Binder design against a TetR family regulator

The starting design is a 71-residue minibinder with three helices, set against a TetR family transcriptional regulator from Acidobacteriaceae. Every structure and binding outcome here is computed, and none has been measured in a laboratory.

Target sequence: MSPKIELASLVIGRSTLSVGFKKLRETPGTSLPAPPQVRKPSSLKEFRRSAILDAATRVFGDKGYDETRMDDVAAAAALSKATVYAYFDSKDEIFVAAVERCLQEITDLTTPRVEAATDFPAKLNAFLITRLSYWGDRLALYRVIVTLKRESHNLKRSLRWQRPTIYFLMVLFQHAMQAGDIPEQPFEPAAWALMDMIRGLLERRMAHPNSSIEQEAAELTAFMLRALGYKRPATTP

Starting binder: EKLTIQELVMKEYAAMEAKKFAEALEEYNKNGGNVEDLSKEQLEDMLDDAANSITGDDVAKAVEEAEKEEQ

Folding the sequences together gives this model.
Amino acid sequence: MSPKIELASLVIGRSTLSVGFKKLRETPGTSLPAPPQVRKPSSLKEFRRSAILDAATRVFGDKGYDETRMDDVAAAAALSKATVYAYFDSKDEIFVAAVERCLQEITDLTTPRVEAATDFPAKLNAFLITRLSYWGDRLALYRVIVTLKRESHNLKRSLRWQRPTIYFLMVLFQHAMQAGDIPEQPFEPAAWALMDMIRGLLERRMAHPNSSIEQEAAELTAFMLRALGYKRPATTP
Amino acid sequence: EKLTIQELVMKEYAAMEAKKFAEALEEYNKNGGNVEDLSKEQLEDMLDDAANSITGDDVAKAVEEAEKEEQ
Repeated sequence: MSPKIELASLVIGRSTLSVGFKKLRETPGTSLPAPPQVRKPSSLKEFRRSAILDAATRVFGDKGYDETRMDDVAAAAALSKATVYAYFDSKDEIFVAAVERCLQEITDLTTPRVEAATDFPAKLNAFLITRLSYWGDRLALYRVIVTLKRESHNLKRSLRWQRPTIYFLMVLFQHAMQAGDIPEQPFEPAAWALMDMIRGLLERRMAHPNSSIEQEAAELTAFMLRALGYKRPATTP
Repeated sequence: EKLTIQELVMKEYAAMEAKKFAEALEEYNKNGGNVEDLSKEQLEDMLDDAANSITGDDVAKAVEEAEKEEQ
């Protein structure tokens, strides 16, 4: 698979997809087609690909990104180096695939939980519990993500990866404003601030994993409601 | 049939991201470049820049318009 096709797969959509750059170039200035067709491997191929990502996540967490080699990943997956290269051309491709899998998993978990919540405070709390729980179970990979974003090219990638969640939060806040729960205000800075506070909580948990996620989510929810100017409904407690 | 808020945001954002990246590639060609000569790192940097140029206001408006169509 050519590097250009693989990089185009990184560009389009939230699942790993193949894209022909020829198609993109041949239709300039028009609405792009739907995200590139996801190439769906067989169930055996999907299983092995996932096993490589799991192994890589452990190795990245143990050795850090820079010290990880493809040989290490192959050994951890109990596969030959040649077999790993059949799925991924580089450790960066493995890392990107691992992160994108996590972003899809977080989205899949968050969507029904926020949808099922009945009011704005409950929706915000459901979002926070889900995200803190997800990364709290995956702190080794989370550490690698946070460490790598400090390098310039990884910073841009990290910001791009967060944007769908930022815009989801903005729309969620906008709906709360339209319902009269919070006043009109700049929602994009509030969304970034919330994501930054989640990062801070997770970073502290790397050193001190003793706090209740439910309690931390509730406290951050209460703080965010105050910061957003949330007005409790006129009903008595 | 009816998309959740998160599904609608993801749909509208993905469409905007794809459009911005295609415009960046088109502009590169217009300025005398050849997209087929770009390295994997250069393509990723162009994607990151294109995606990071999307504003929250544009997404919010697109979602609002899409919500009205679903009503």

The binder's first helix lays I5, V9 and Y13 along a largely nonpolar target surface that includes P164, Y167, F168 and V171, and its third helix adds V59 and V63. Its second helix faces the target's basic K156, R157 and R160 with the acidic E44, D45, D48 and D49, while N52 hydrogen bonds to target K156 and R163.

All replacements are in the binder. Each variant is compared with the reference, the best design so far.

1. If we swap in F21E, L47V and E67D, does the binder hold onto the target any differently? Yes, it is predicted to lose much of its hold. V47 only grazes target R160, which leucine rests against, and D67 drops the hydrogen bond to target H175. Position 21 goes from no steady contact to brushing target S15, and the pose shifts. The shorter side chains at 47 and 67 may lack reach, but the three effects cannot be separated.

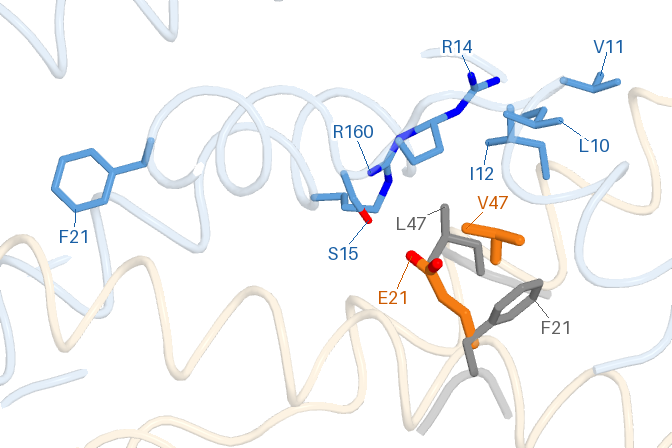
L47V and F21E near target I12, S15 and R160, with old side chains in gray, new ones in orange and target residues in blue. Dashes in these pictures mark polar contacts in a single prediction; the text goes by what most predictions agree on, which may be fewer bonds.

2. Is it true that A60L would leave binding unaffected? No, predicted binding rises. Alanine scarcely reaches target V171 and Q174, whereas leucine settles against both and against M170, probably burying more nonpolar surface. The binder repositions, gaining a salt bridge from K40 to target D89 and losing some contact with target T111. This variant becomes the reference.

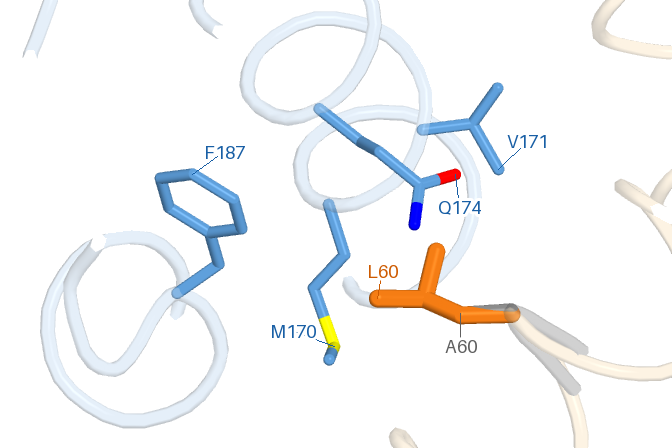
A60L beside target M170, V171 and Q174.

3. How do I5T, M10W and I54W alter the interaction? The modelled interaction is greatly diminished. T5 keeps isoleucine's partners but offers them less nonpolar surface, and W10 adds target V19 and G20 to the contact with P164. Position 54 loses its backbone hydrogen bonds to target R163 and Y167, and binder N52 loses bonds to K156 and R163. A bulky tryptophan may be disturbing this loop, though it is not tested alone.

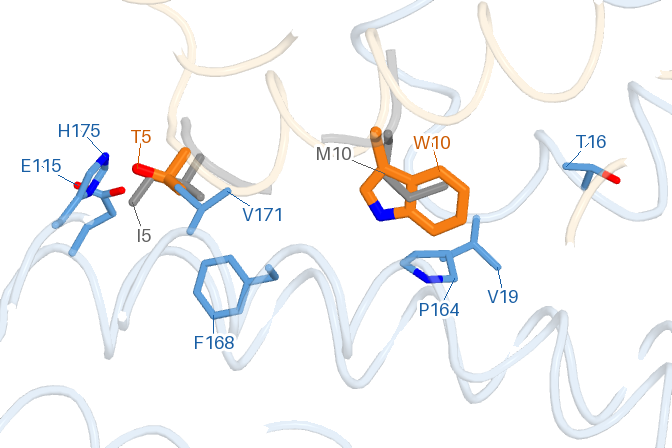
M10W and I5T with target V19, P164, F168, V171 and H175.

4. How does E26D stack up against the reference? Predicted binding is roughly level. Glutamate has no steady target contact, while aspartate forms a salt bridge with target K4. An exposed charge pair may gain little over contact with water, and the reference stays.

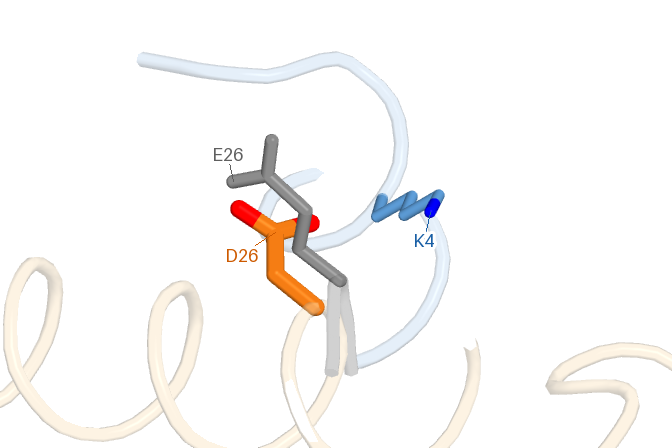
E26D beside target K4.

5. Is the interaction likely to be reinforced by E26A, D57E and V63L? No, it is likely undermined in the model. Position 26 remains without steady contact, and 57 still only brushes target M170. L63 loses valine's close fit against target V171, and in the shifted pose binder V9 leaves F168 and V171. Leucine's shape may suit this spot less well, although the other replacements could contribute.

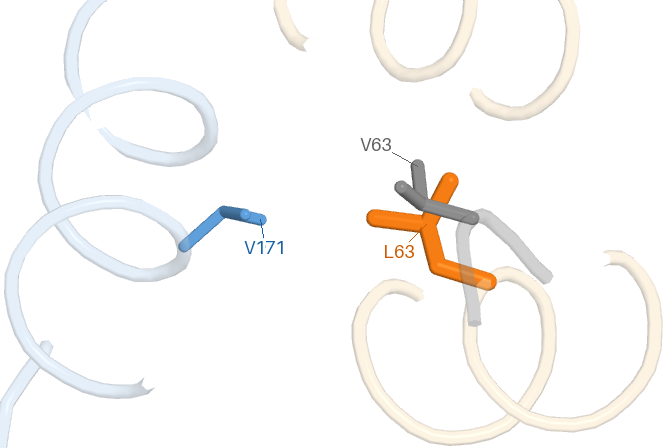
V63L beside target V171.

6. What is the predicted consequence of E17S, E36A and E41L for target engagement? Probably stronger engagement. The replaced positions explain little: 17 trades light contact with target I12 and R160 for light contact with T16, and neither 36 nor 41 touches steadily before or after. As the pose changes, binder V9 moves from target F168 and V171 onto P164, while M10 meets target V11 and L47 meets T16. All three replacements pass into the reference.

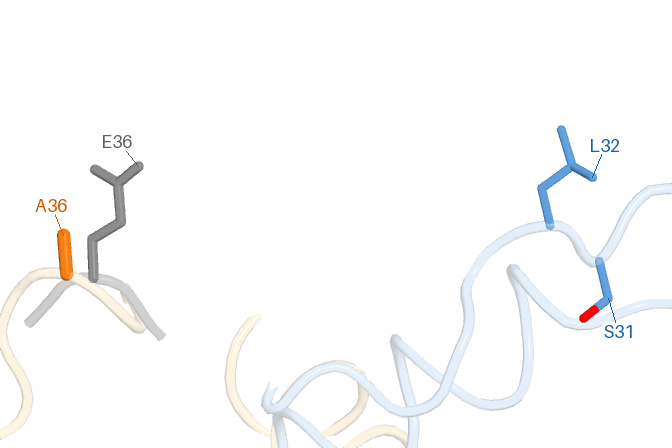
E36A near target S31 and L32.

7. With Y13F, L60V and E64F swapped in, does the binder hold on any differently? Not really; the predicted hold is about the same. F13 keeps tyrosine's contacts with target R163, P164 and Y167, suggesting that the hydroxyl is dispensable. V60 retains target M170 and V171 but gives up Q174. F64 spreads over target V171, Q174, H175 and Q178, where glutamate makes only glancing contact. Gains and losses may cancel, and the reference is unchanged.

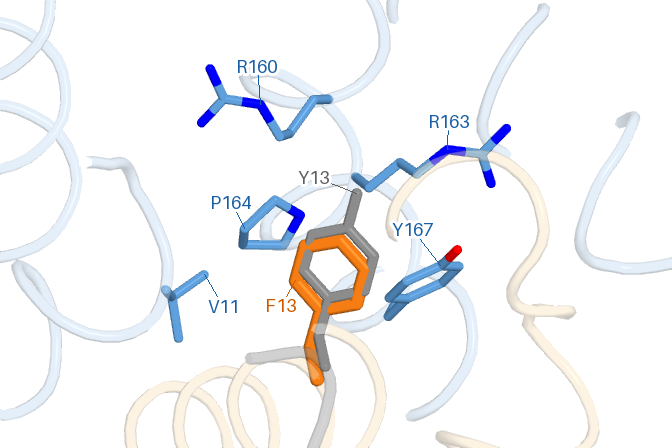
Y13F among target R160, R163, P164 and Y167.

8. Would Y13F, D48L and L60V leave binding unaffected? No, binding is predicted to rise. L48 gives up aspartate's salt bridge to target R160 and lies against K156, R157 and R160, whose long hydrocarbon stems can suit a leucine. F13 adds target R160, V60 keeps leucine's partners, and binder L41 and E44 now engage target H153. Comparison with variant 7 points toward D48L, but the two also differ at 64. This becomes the reference, with all three replacements.

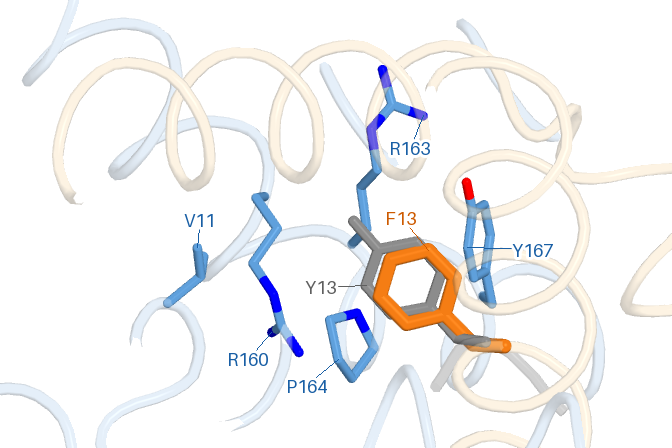
Y13F with target V11, R160, R163, P164 and Y167.

9. What does N52H do to the interaction? The computed interaction is diminished. Asparagine hydrogen bonds to the target backbone at K156 and R160, and bonds to R163 through both its side chain and its backbone. Histidine adds contact with target L159 but loses the bond to R160 and the one from its own backbone to R163. Binder I54 also loses its backbone bonds. The ring probably fits this network less well than a small amide does.

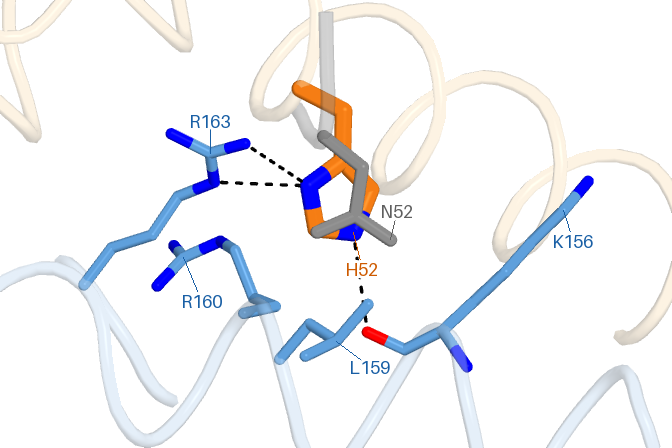
N52H among target K156, L159, R160 and R163.

10. Where does a variant with L43V, D45Y and L48D stand against the reference? Far behind it in predicted binding. No reliable pose emerges, so its contacts are unknown. In the reference, L43 has no steady target contact, D45 pairs with target K156, and L48 covers the basic patch. Earlier designs dock with aspartate at 48, so its return alone seems an incomplete explanation.

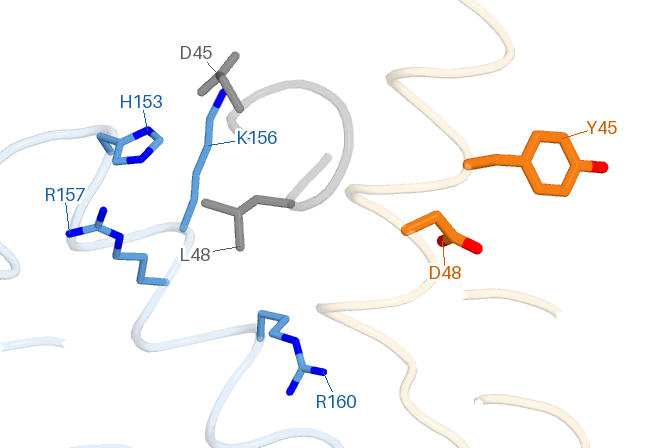
L48D and D45Y laid onto the reference pose, near target H153, K156, R157 and R160.

11. Are A14L, D49E and N52Q likely to reinforce the interaction? No, the prediction is that they weaken it. L14 makes faint new contact with target T16 and R160, and E49 preserves the salt bridge to target K156. Q52 loses all of asparagine's hydrogen bonds to the target. Together with variant 9, this suggests that position 52 has little tolerance for a larger side chain.

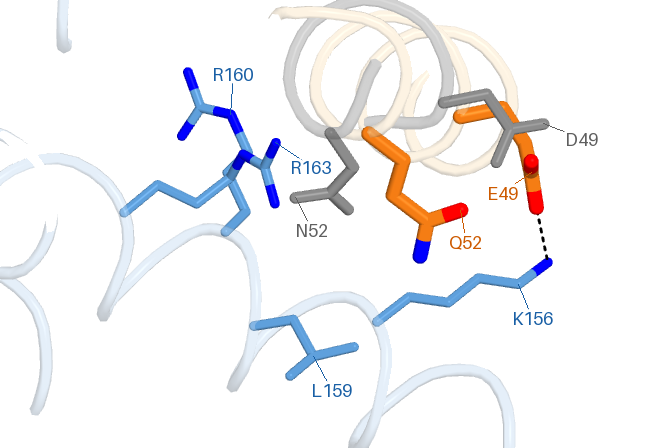
N52Q and D49E near target K156, L159, R160 and R163.

12. What should we expect from E26Y, L43P and V59A? Much weaker predicted engagement, with no dependable pose to inspect. In the reference, positions 26 and 43 lack steady target contacts, while V59 rests on target Y167. Proline could break the second helix and alanine would offer Y167 less surface, but neither explanation is tested separately.

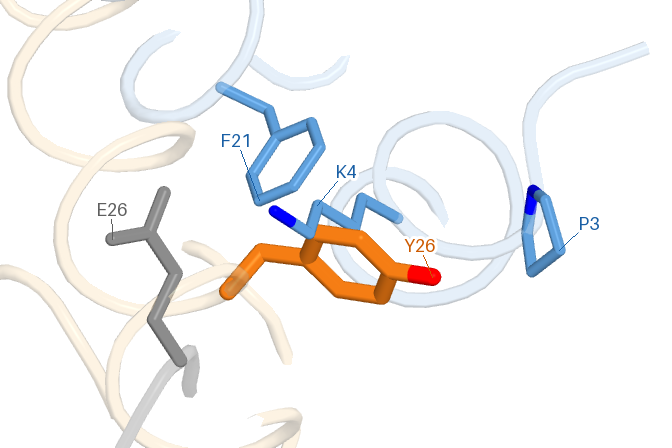
E26Y laid onto the reference pose, near target P3, K4 and F21.

13. If we swap in L47M, L48F and A51L, does the hold change? Yes, the modelled binder loses some hold. M47 and L51, at positions with little target contact in the reference, both reach target V11, and F48 adds H153 to leucine's partners. However, the pose moves and binder N52 loses its bonds to the target backbone at K156 and R160. The added bulk may displace that anchor.

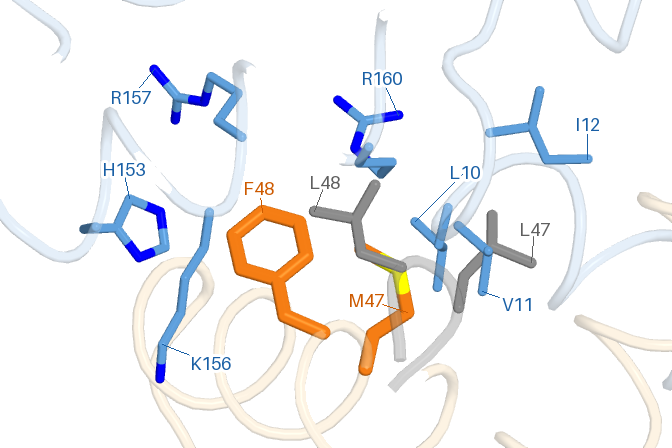
L48F and L47M with target V11, H153, K156, R157 and R160.

14. Is it true that V9F, V60H and E67Y would make no difference? No, predicted binding drops sharply. F9 keeps target Y167 but loses P164, H60 leaves M170 and V171 and merely skims Q174, and Y67 loses the hydrogen bond to H175. In the altered pose, binder I5 also lifts off target F168 and H175. Rings may be too bulky where the valines fit, though no single replacement can be blamed.

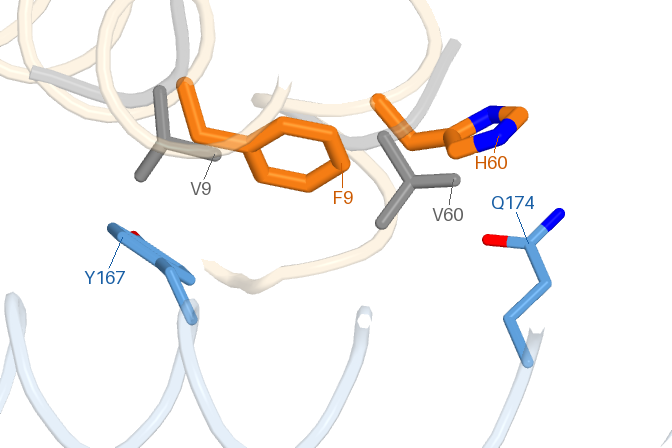
V9F and V60H near target Y167 and Q174, with the old binder laid onto the new pose.

15. How do E7D, E44F and D45Q affect the interaction? They diminish it in the prediction. Position 7 has no steady contact either way. F44 gives up a hydrogen bond to target H153 and a salt bridge to R157, meeting S31 instead as the pose shifts. Q45 replaces the salt bridge to target K156 with a hydrogen bond. Removing two acids from this basic face plausibly accounts for the decline.

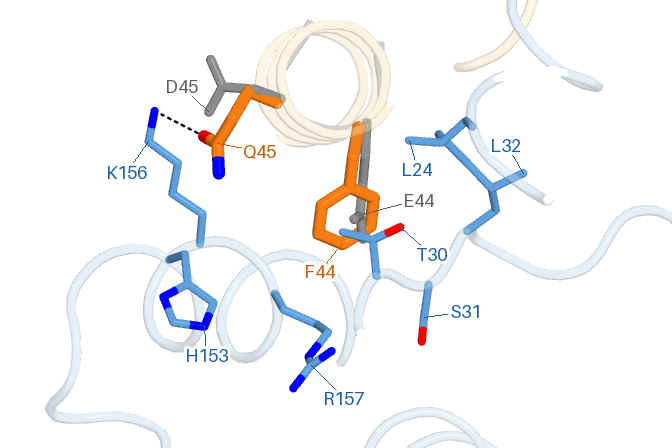
E44F and D45Q near target S31, H153, K156 and R157, with the old binder laid onto the new pose.

16. How does A14E compare with the reference? The two are roughly level in computed binding. Alanine has no steady contact, whereas glutamate touches and hydrogen bonds to target T16 in a shifted pose. The new bond brings no clear benefit, and the replacement is not kept.

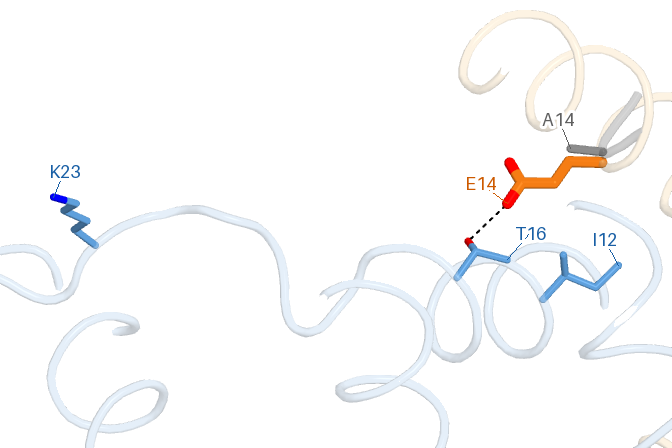
A14E near target I12, T16 and K23.

17. Is G56A likely to reinforce the interaction? No, predicted binding is left about as it is. Glycine's backbone hydrogen bond to target E188 gives way to alanine's contacts with Y167, M170 and E188, while binder I54 loses its backbone bonds. The added packing may offset those losses, and the reference stands.

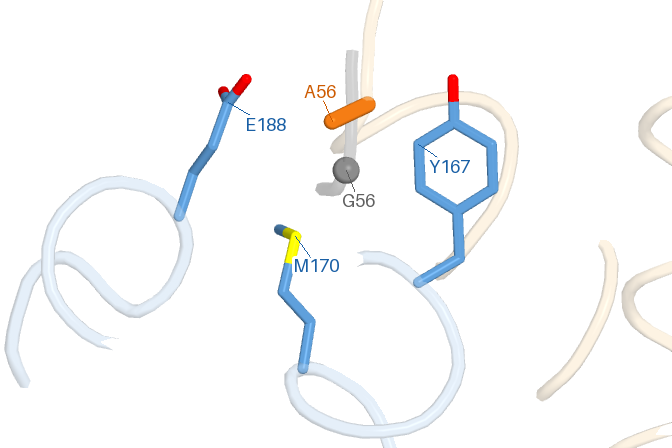
G56A among target Y167, M170 and E188.

The best design overall is variant 8, predicted to bind far better than the start, with a confidently modelled interface. It carries Y13F, E17S, E36A, E41L, D48L and A60V, the last reached by way of leucine.

Final binder: EKLTIQELVMKEFAAMSAKKFAEALEEYNKNGGNVADLSKLQLEDMLLDAANSITGDDVVKAVEEAEKEEQ

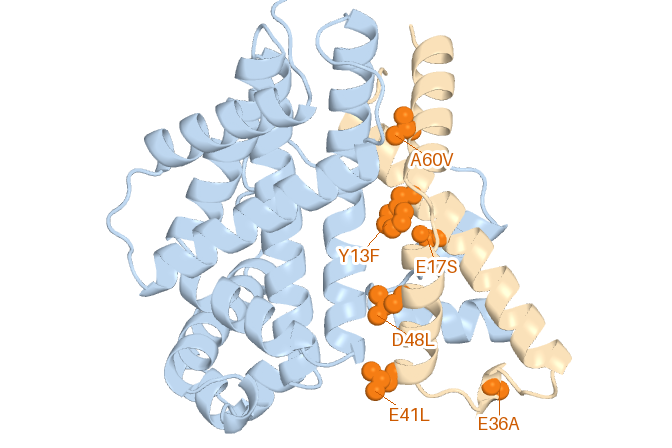
The final complex, with the target in pale blue, the binder in pale orange and side chains that differ from the start as orange spheres.

The predictions favor nonpolar side chains along the target surface from P164 to V171: binder I5, V9, V59 and V63, an aromatic ring at 13, and leucine or valine at 60. Against the target's basic helix, they favor acids at binder 44, 45 and 49 around a leucine at 48. Asparagine suits position 52, where it bonds to the target backbone and R163, and binder E67 supplies a hydrogen bond to target H175. Several of these preferences rest on replacements made in groups.

The predictions argue against enlarging binder N52 and, less certainly, against crowding its neighbors, putting rings at 9 and 60, removing the acids at 44 and 45, or placing proline in the second helix. Extra polar contacts at the edge, from binder positions 14 and 26, bring no clear predicted gain.